# Side-chain swaps in a nanobody against a MIP18 family-like protein

The target is a bacterial protein containing a MIP18 family-like domain. The site of interest spans several strands and the helices and loops beside them.

Target sequence: MSEAAGMPTEDQLRAAIRPIQDPEIHLGILDLGLIYGVQSEPNGTVRVRMTLTSPACPVGPLLQAQVHSALLKLPGVKEAKVELVWDPPWDPRTMATDDIKMELGLL

Starting nanobody (VHH): QVQLVESGGGLVQPGRSLRLSCAASGYTLSSFLVAWYRQAPGKQRELVASIGFGGGINYADSVKGRFTISRDNGKNTVYLQMNSLKPEDTAVYYCNVGGSDYWGQGTQVTVSS

The predicted pose of the binder on its target:
Amino acid sequence: MSEAAGMPTEDQLRAAIRPIQDPEIHLGILDLGLIYGVQSEPNGTVRVRMTLTSPACPVGPLLQAQVHSALLKLPGVKEAKVELVWDPPWDPRTMATDDIKMELGLL
Amino acid sequence: QVQLVESGGGLVQPGRSLRLSCAASGYTLSSFLVAWYRQAPGKQRELVASIGFGGGINYADSVKGRFTISRDNGKNTVYLQMNSLKPEDTAVYYCNVGGSDYWGQGTQVTVSS
């Protein structure tokens, strides 16, 4: 069954988030594994669960705002809720792609 | 909250294999990071493997090379293939989506001769 009429698909949500980078390390937040889930709702709301590289990350509000803004640009989206979550704790050794691990010196 | 049901556990001898299943109703699992955790008696729950929203597949060092996480979107199911099982893999195994505080009953895996 396709998404409700006018709401973004999972692939469209991924595409909207893909260009967003962590401003300290300049790597994509999707490939870093910082996005824990996306969901379109019938009422024009999109929900994103995301995490940060640490709970003390000083750029957290900026990243949330960038995700929020990117989702609101999608057709059919009237509201975006970007929720910070912490479990499982983000660990680049388990959550980032191999290319990102190489960039971070973890391989 | 996203509610998941684990299955596929059992009693097996060392060196054997099991495949665990993680299923949801009413939710599309491909929209979430899905992770397997395990908890042995008297120990804290530990992350075993995850398959991320962005496509990343990651494993704890203790299971790397032996366990494989996969996703079948047609069946809305995430699997954990556990090969070369060892007694230290004995635990209750849980699956969960990232950020959820719901934990099901899990599925018991016991590796013993």

All structures and outcomes here are computed predictions, untested in the laboratory. Residues are numbered sequentially along each chain, without an antibody scheme. Each round alters the parent, the best design so far, in its binding loops (CDR1, CDR2 and CDR3).

## Round 1: S31I/L33I/S100E

Q: The starting nanobody has no reliable placement on the target, so its contacts are unknown. What do S31I/L33I in CDR1 and S100E in CDR3 do?

A: Predicted affinity is about unchanged, and the parent stays. A pose does emerge: I31 and I33 form backbone hydrogen bonds with target V38 and Y36, and E100 makes a salt bridge with target R49. These contacts do not explain the lack of gain.

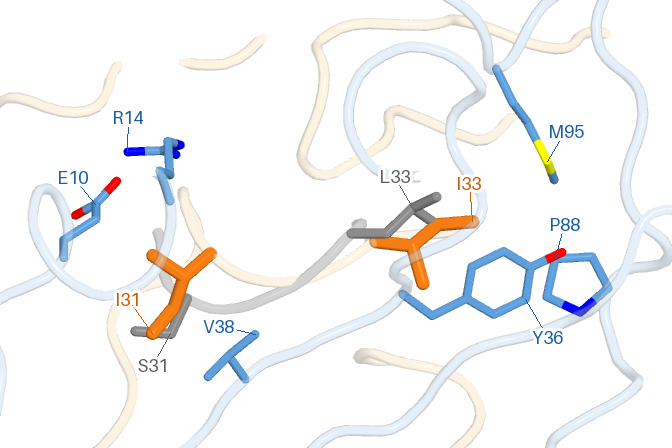
S31I/L33I, with old side chains gray, new ones orange, and target residues including E10, Y36 and V38 blue. Dashes in these pictures mark polar contacts in a single prediction; the text goes by what most predictions agree on, which may be fewer bonds.

## Round 2: T28Y/G98S

Q: How does the same unplaced parent respond to T28Y in CDR1 with G98S in CDR3?

A: Predicted affinity falls, and both swaps are dropped. No dependable pose appears to suggest why.

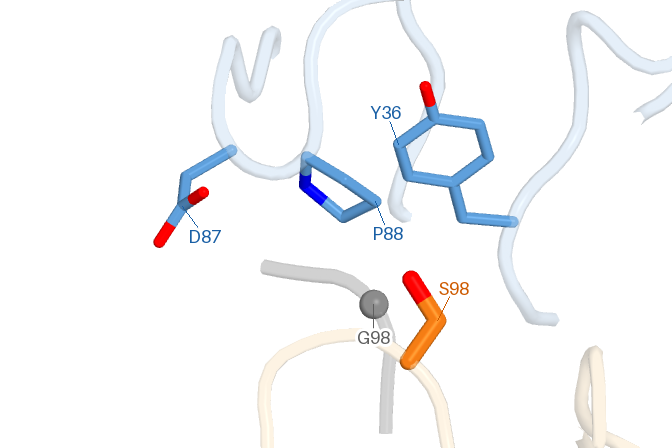
G98S near target Y36, D87 and P88.

## Round 3: L33F/G99L

Q: L33F/G99L adds hydrophobic bulk to CDR1 and CDR3. What follows?

A: The pair is predicted to diminish binding and is discarded. Placement remains uncertain, leaving no contacts to interpret.

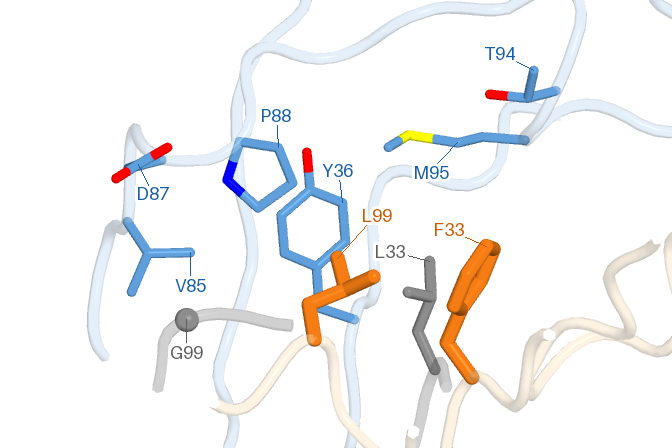
L33F/G99L with target Y36, D87, P88 and M95.

## Round 4: S31V/G54K/G99P

Q: What about S31V/G54K/G99P, which puts a branched residue in CDR1, a charge in CDR2 and a rigid proline in CDR3?

A: Predicted affinity falls, again without a trustworthy pose. The starting design remains the parent.

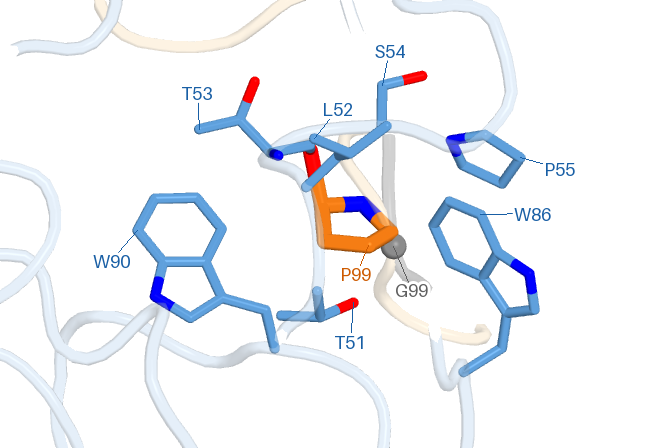
G99P near target T51, P55 and W86, with the old binder laid onto the new pose.

## Round 5: L33F

Q: Binder L33 has no established contacts. What does L33F do alone?

A: It is predicted to boost binding and gives a new parent. F33 pairs its backbone with target Y36 and rests against target Y36 and M95. A flat ring probably suits this aromatic and sulfur-containing surface. By comparison, G99L looks like the liability in round 3.

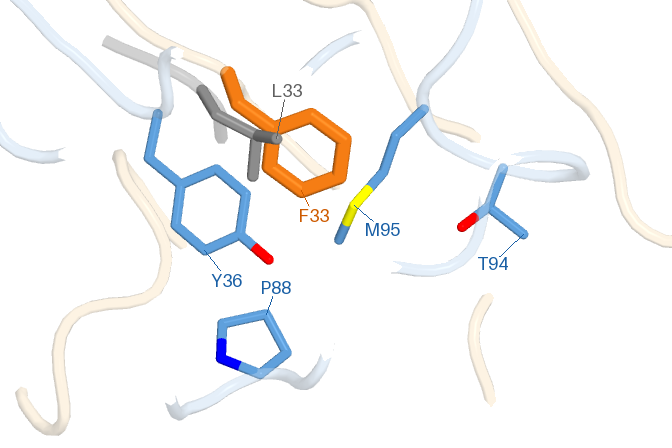
L33F beside target Y36, P88, T94 and M95.

## Round 6: F53L

Q: In CDR2, F53 lies against target R14, L30, I35 and V38, and its backbone hydrogen-bonds to that arginine. How does F53L fare?

A: Predicted affinity falls, so F53 stays. The pose becomes uncertain, suggesting that this parent relies on the ring to cover that largely hydrophobic patch.

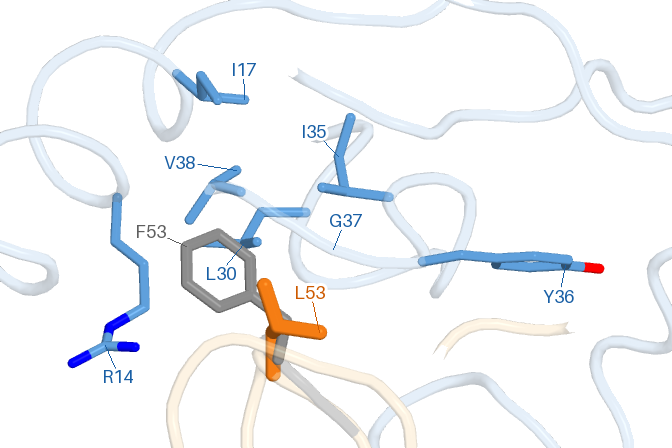
F53L among target R14, L30, I35 and V38.

## Round 7: S31G/F32W/F53L

Q: Binder S31 shares a backbone hydrogen bond with target V38, F32 touches target G37 and V38, and F53 covers the patch around target I35. What comes of S31G/F32W/F53L?

A: Predicted affinity rises, and all three carry forward. G31 keeps the backbone bond. W32 extends to target Y36, Q39 and R49 and hydrogen-bonds to Q39, which a phenylalanine ring cannot do. L53 contacts target L30 and I35 through V38. Since F53L alone was unfavorable, the CDR1 swaps probably compensate for it or change how it sits.

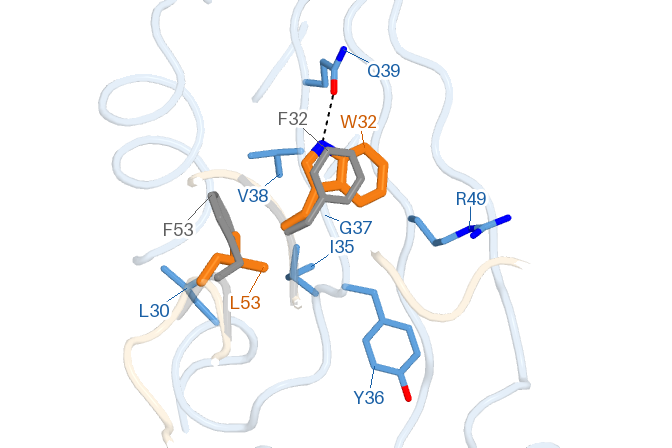
F53L and F32W with target I35, V38, Q39 and R49.

## Round 8: G26S/L53W/N58W

Q: Binder G26 bonds through its backbone to target Q39, L53 covers the hydrophobic patch, and N58 hydrogen-bonds to target T94 and K101. What does G26S/L53W/N58W bring?

A: The set is predicted to diminish binding and is dropped. W53 reaches target E10, L13 and I17, but S26 loses steady contact, and W58 meets target R93 and T94 without the former hydrogen bonds. Lost polar contacts may outweigh the added packing.

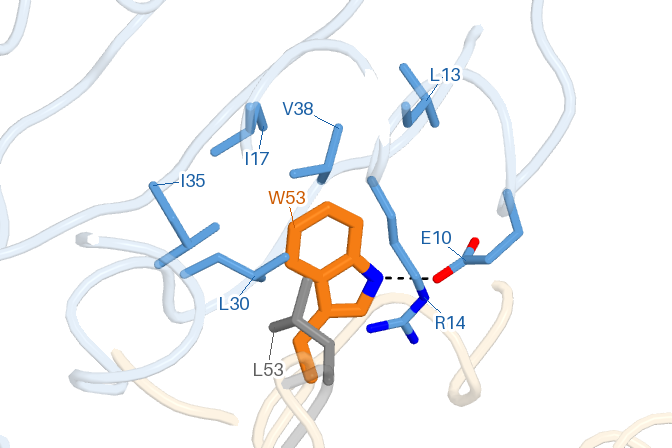
L53W amid target E10, L13, R14 and I17.

## Round 9: G52N/G56Q

Q: In CDR2, G52 makes no lasting contact and G56 only grazes target M95, A96 and T97. What happens with G52N/G56Q?

A: Predicted affinity rises sharply, making this the parent. N52 hydrogen-bonds to the backbone of target M95, while Q56 lies along target M95 through T97. Polar side chains plausibly bridge a gap that the glycines left open, and may also steady the loop.

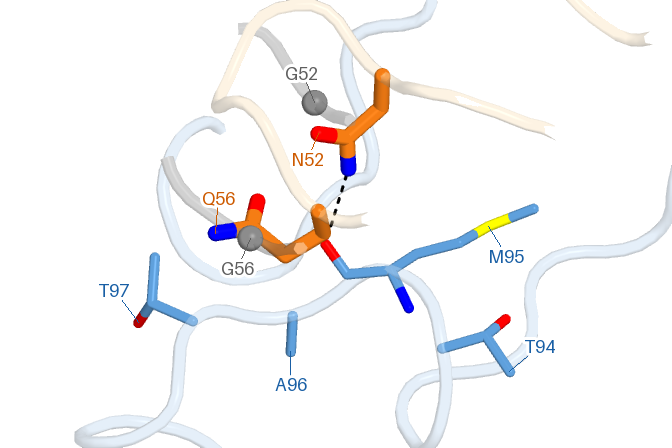
G52N/G56Q beside target T94, M95, A96 and T97.

## Round 10: W32F/G98F

Q: Binder W32 hydrogen-bonds to target Q39 and touches target G37, V38, R47 and R49. In CDR3, G98 skims target Y36, R49 and V85. What is the effect of W32F/G98F?

A: It is predicted to diminish binding greatly, so the parent stands. F98 gains contact with target Y36, P88 and M95, but F32 loses the hydrogen bond and both arginines. Other CDR1 bonds to target Q39 and E10 vanish too, so a loosened CDR1 is the likely cost.

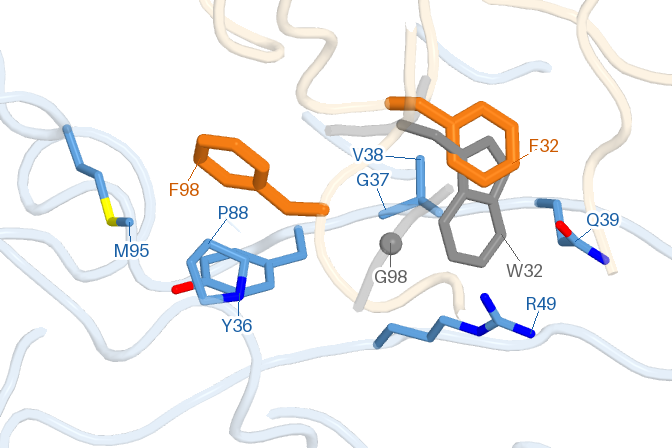
W32F/G98F with target Y36, Q39, R49, P88 and M95.

## Round 11: G31A/G98Y

Q: The backbone of binder G31 bonds to target E10 and V38, while G98 still only skims the surface. How does G31A/G98Y compare?

A: Predicted affinity rises, and both swaps join the parent. A31 keeps the bond to target V38 and nestles against target E10 and Q39. Y98 covers target Y36, P88 and M95, and binder G99 gains a backbone bond with target D87. An aromatic ring here may pay off when W32 is retained, though A31 could contribute.

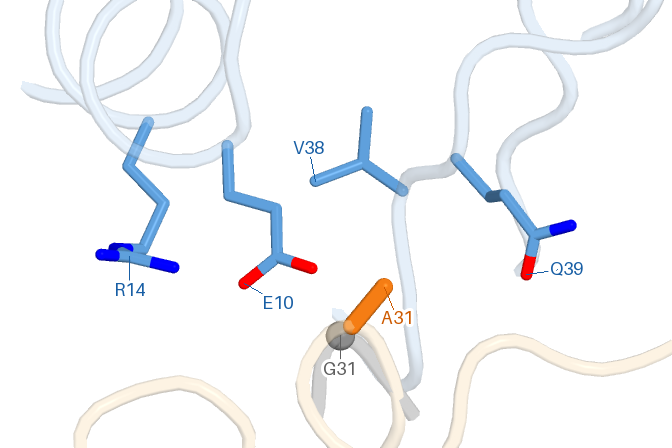
G31A near target E10, R14, V38 and Q39.

## Round 12: Q56G

Q: Binder Q56 hydrogen-bonds to the backbone of target A96 and leans on target T97. What does Q56G do?

A: This reversal is predicted to diminish binding, so Q56 stays. Glycine holds no stable contact, suggesting that glutamine's reach and amide group matter.

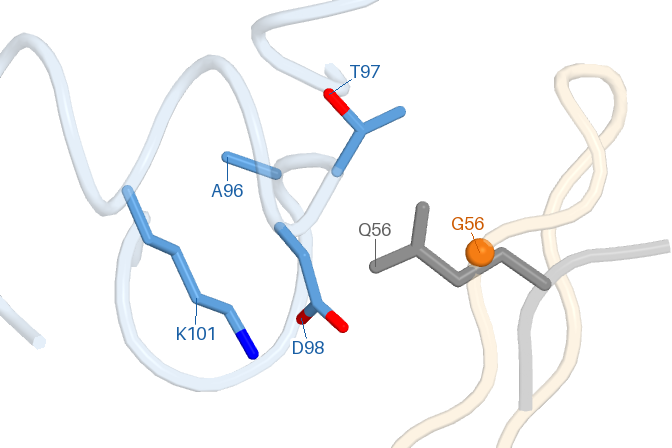
Q56G beside target A96, T97, D98 and K101.

## Round 13: Y98S

Q: Binder Y98 sits against target Y36, P88 and M95. What if Y98S keeps a hydroxyl but removes the ring?

A: Predicted affinity falls, and Y98 is retained. Serine merely brushes target Y36, R49, D87 and P88. This single swap supports a role for the ring's broad packing surface.

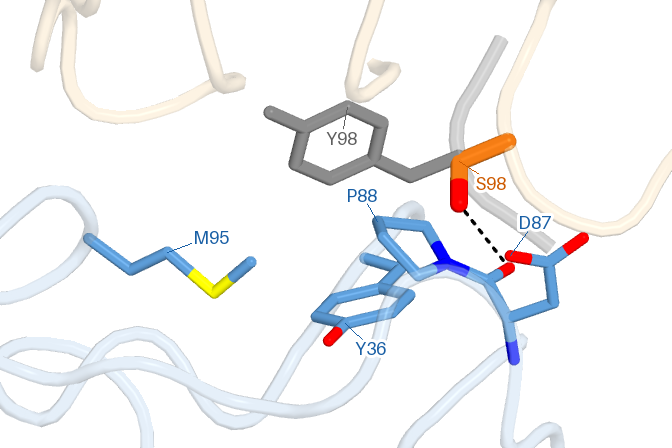
Y98S with target Y36, D87, P88 and M95.

## Round 14: A31L/W32F

Q: Binder A31 touches target E10 and Q39, and W32 spans target G37, Q39, R47 and R49. Where does A31L/W32F lead?

A: The pair is predicted to diminish binding and is set aside. L31 contacts target E10, R14 and V38, but F32 again gives up the arginines and the hydrogen bond to target Q39. That echoes round 10, although neither round isolates W32F.

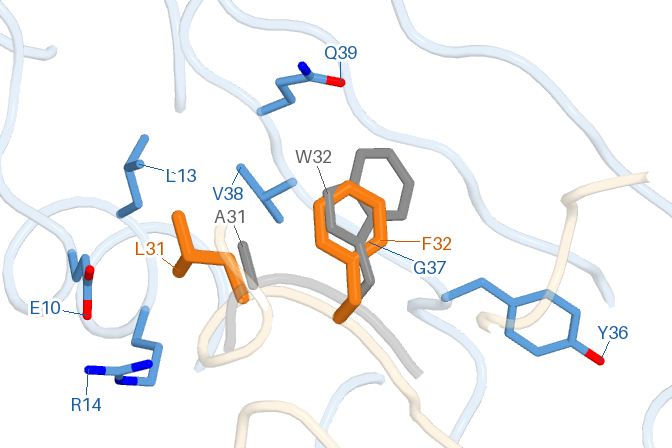
A31L/W32F near target E10, R14, V38 and Q39.

## Round 15: L53Y/G99Y

Q: Binder L53 now contacts target R14 and G37, and G99 pairs backbones with target D87. What results from L53Y/G99Y?

A: Predicted affinity falls steeply, and neither swap is kept. No reliable pose remains to show why. Crowding is possible at either position, and every design that replaces G99 fares worse than its parent.

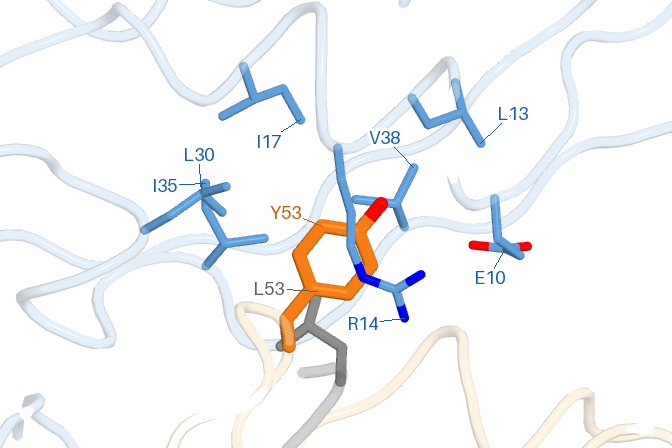
L53Y among target R14, I17, L30 and I35.

## Round 16: Y27L/L53V

Q: In CDR1, Y27 touches and hydrogen-bonds to target R49, while the backbone of L53 bonds to target R14. How does Y27L/L53V perform?

A: Predicted affinity falls, leaving the parent in place. L27 makes only glancing contact with target Q39. V53 meets target R14, L30, I35 and Y36 but lacks the backbone bond. A weaker hold on both arginines may be responsible.

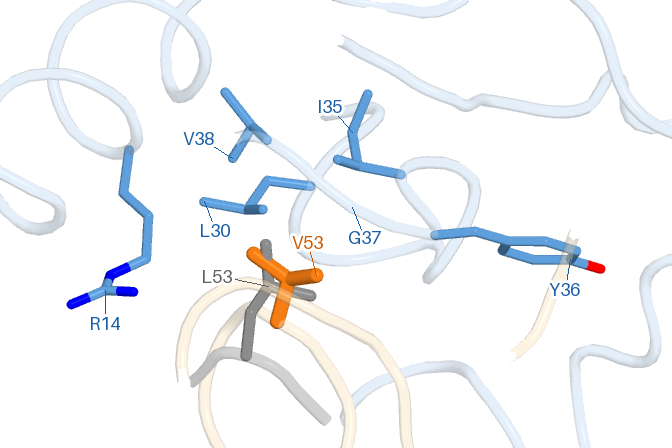
L53V with target R14, L30, I35 and Y36.

## Round 17: S30F/W32T/Q56A

Q: Binder S30, W32 and Q56 hydrogen-bond to target E10, Q39 and A96, respectively. What does S30F/W32T/Q56A change?

A: The trio is predicted to diminish binding and is not adopted. F30 finds target D11 and R14, T32 scarcely reaches the target, and A56 still touches target T97. The lost side-chain hydrogen bonds and tryptophan surface probably outweigh the new contacts.

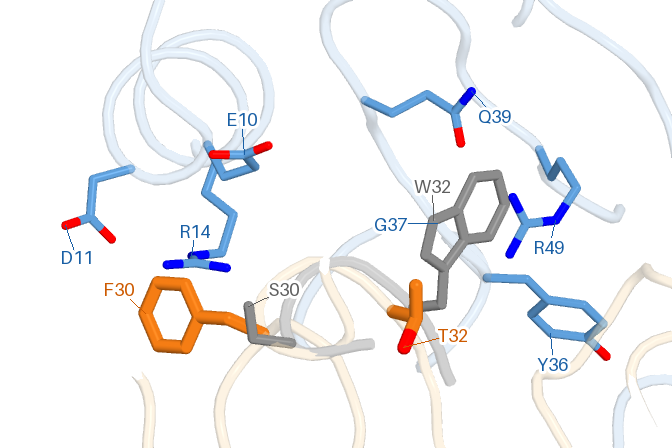
W32T and S30F near target E10, D11, R14, Q39 and R49.

## The resulting design

The best design comes from round 11 and carries S31A/F32W/L33F/G52N/F53L/G56Q/G98Y. Its predicted affinity is far above that of the start, and its interface is modelled with confidence.

Final sequence: QVQLVESGGGLVQPGRSLRLSCAASGYTLSAWFVAWYRQAPGKQRELVASINLGGQINYADSVKGRFTISRDNGKNTVYLQMNSLKPEDTAVYYCNVYGSDYWGQGTQVTVSS

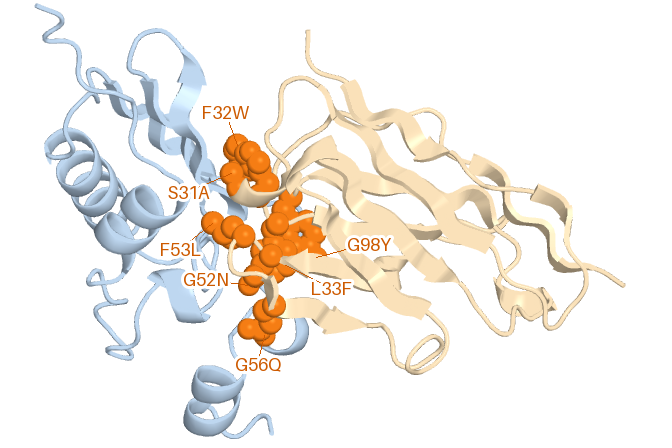
The whole final complex, with the target pale blue, the binder pale orange, and side chains that differ from the start as orange spheres.

## What this target wants

The predictions favor a CDR1 that runs along the target strand, with binder positions 31 and 33 pairing backbones with target V38 and Y36. They favor a small residue at 31, tryptophan at 32 for target Q39, R47 and R49, and phenylalanine at 33 for target Y36 and M95. Binder Y27 and S30 add hydrogen bonds to target R49 and E10.

In CDR2, they favor glutamine at 56 against target A96 and T97, accompanied by N52, whose separate contribution is untested. Leucine serves at 53, beside target R14, once CDR1 has changed. In CDR3, they favor tyrosine at 98 over target Y36, P88 and M95, followed by glycine at 99 beside target D87.

The clearest things to avoid are stripping the side chain from binder Q56 or the ring from Y98. Combined swaps also argue, less directly, against shrinking W32, replacing G99, or putting tryptophan, tyrosine or valine at 53.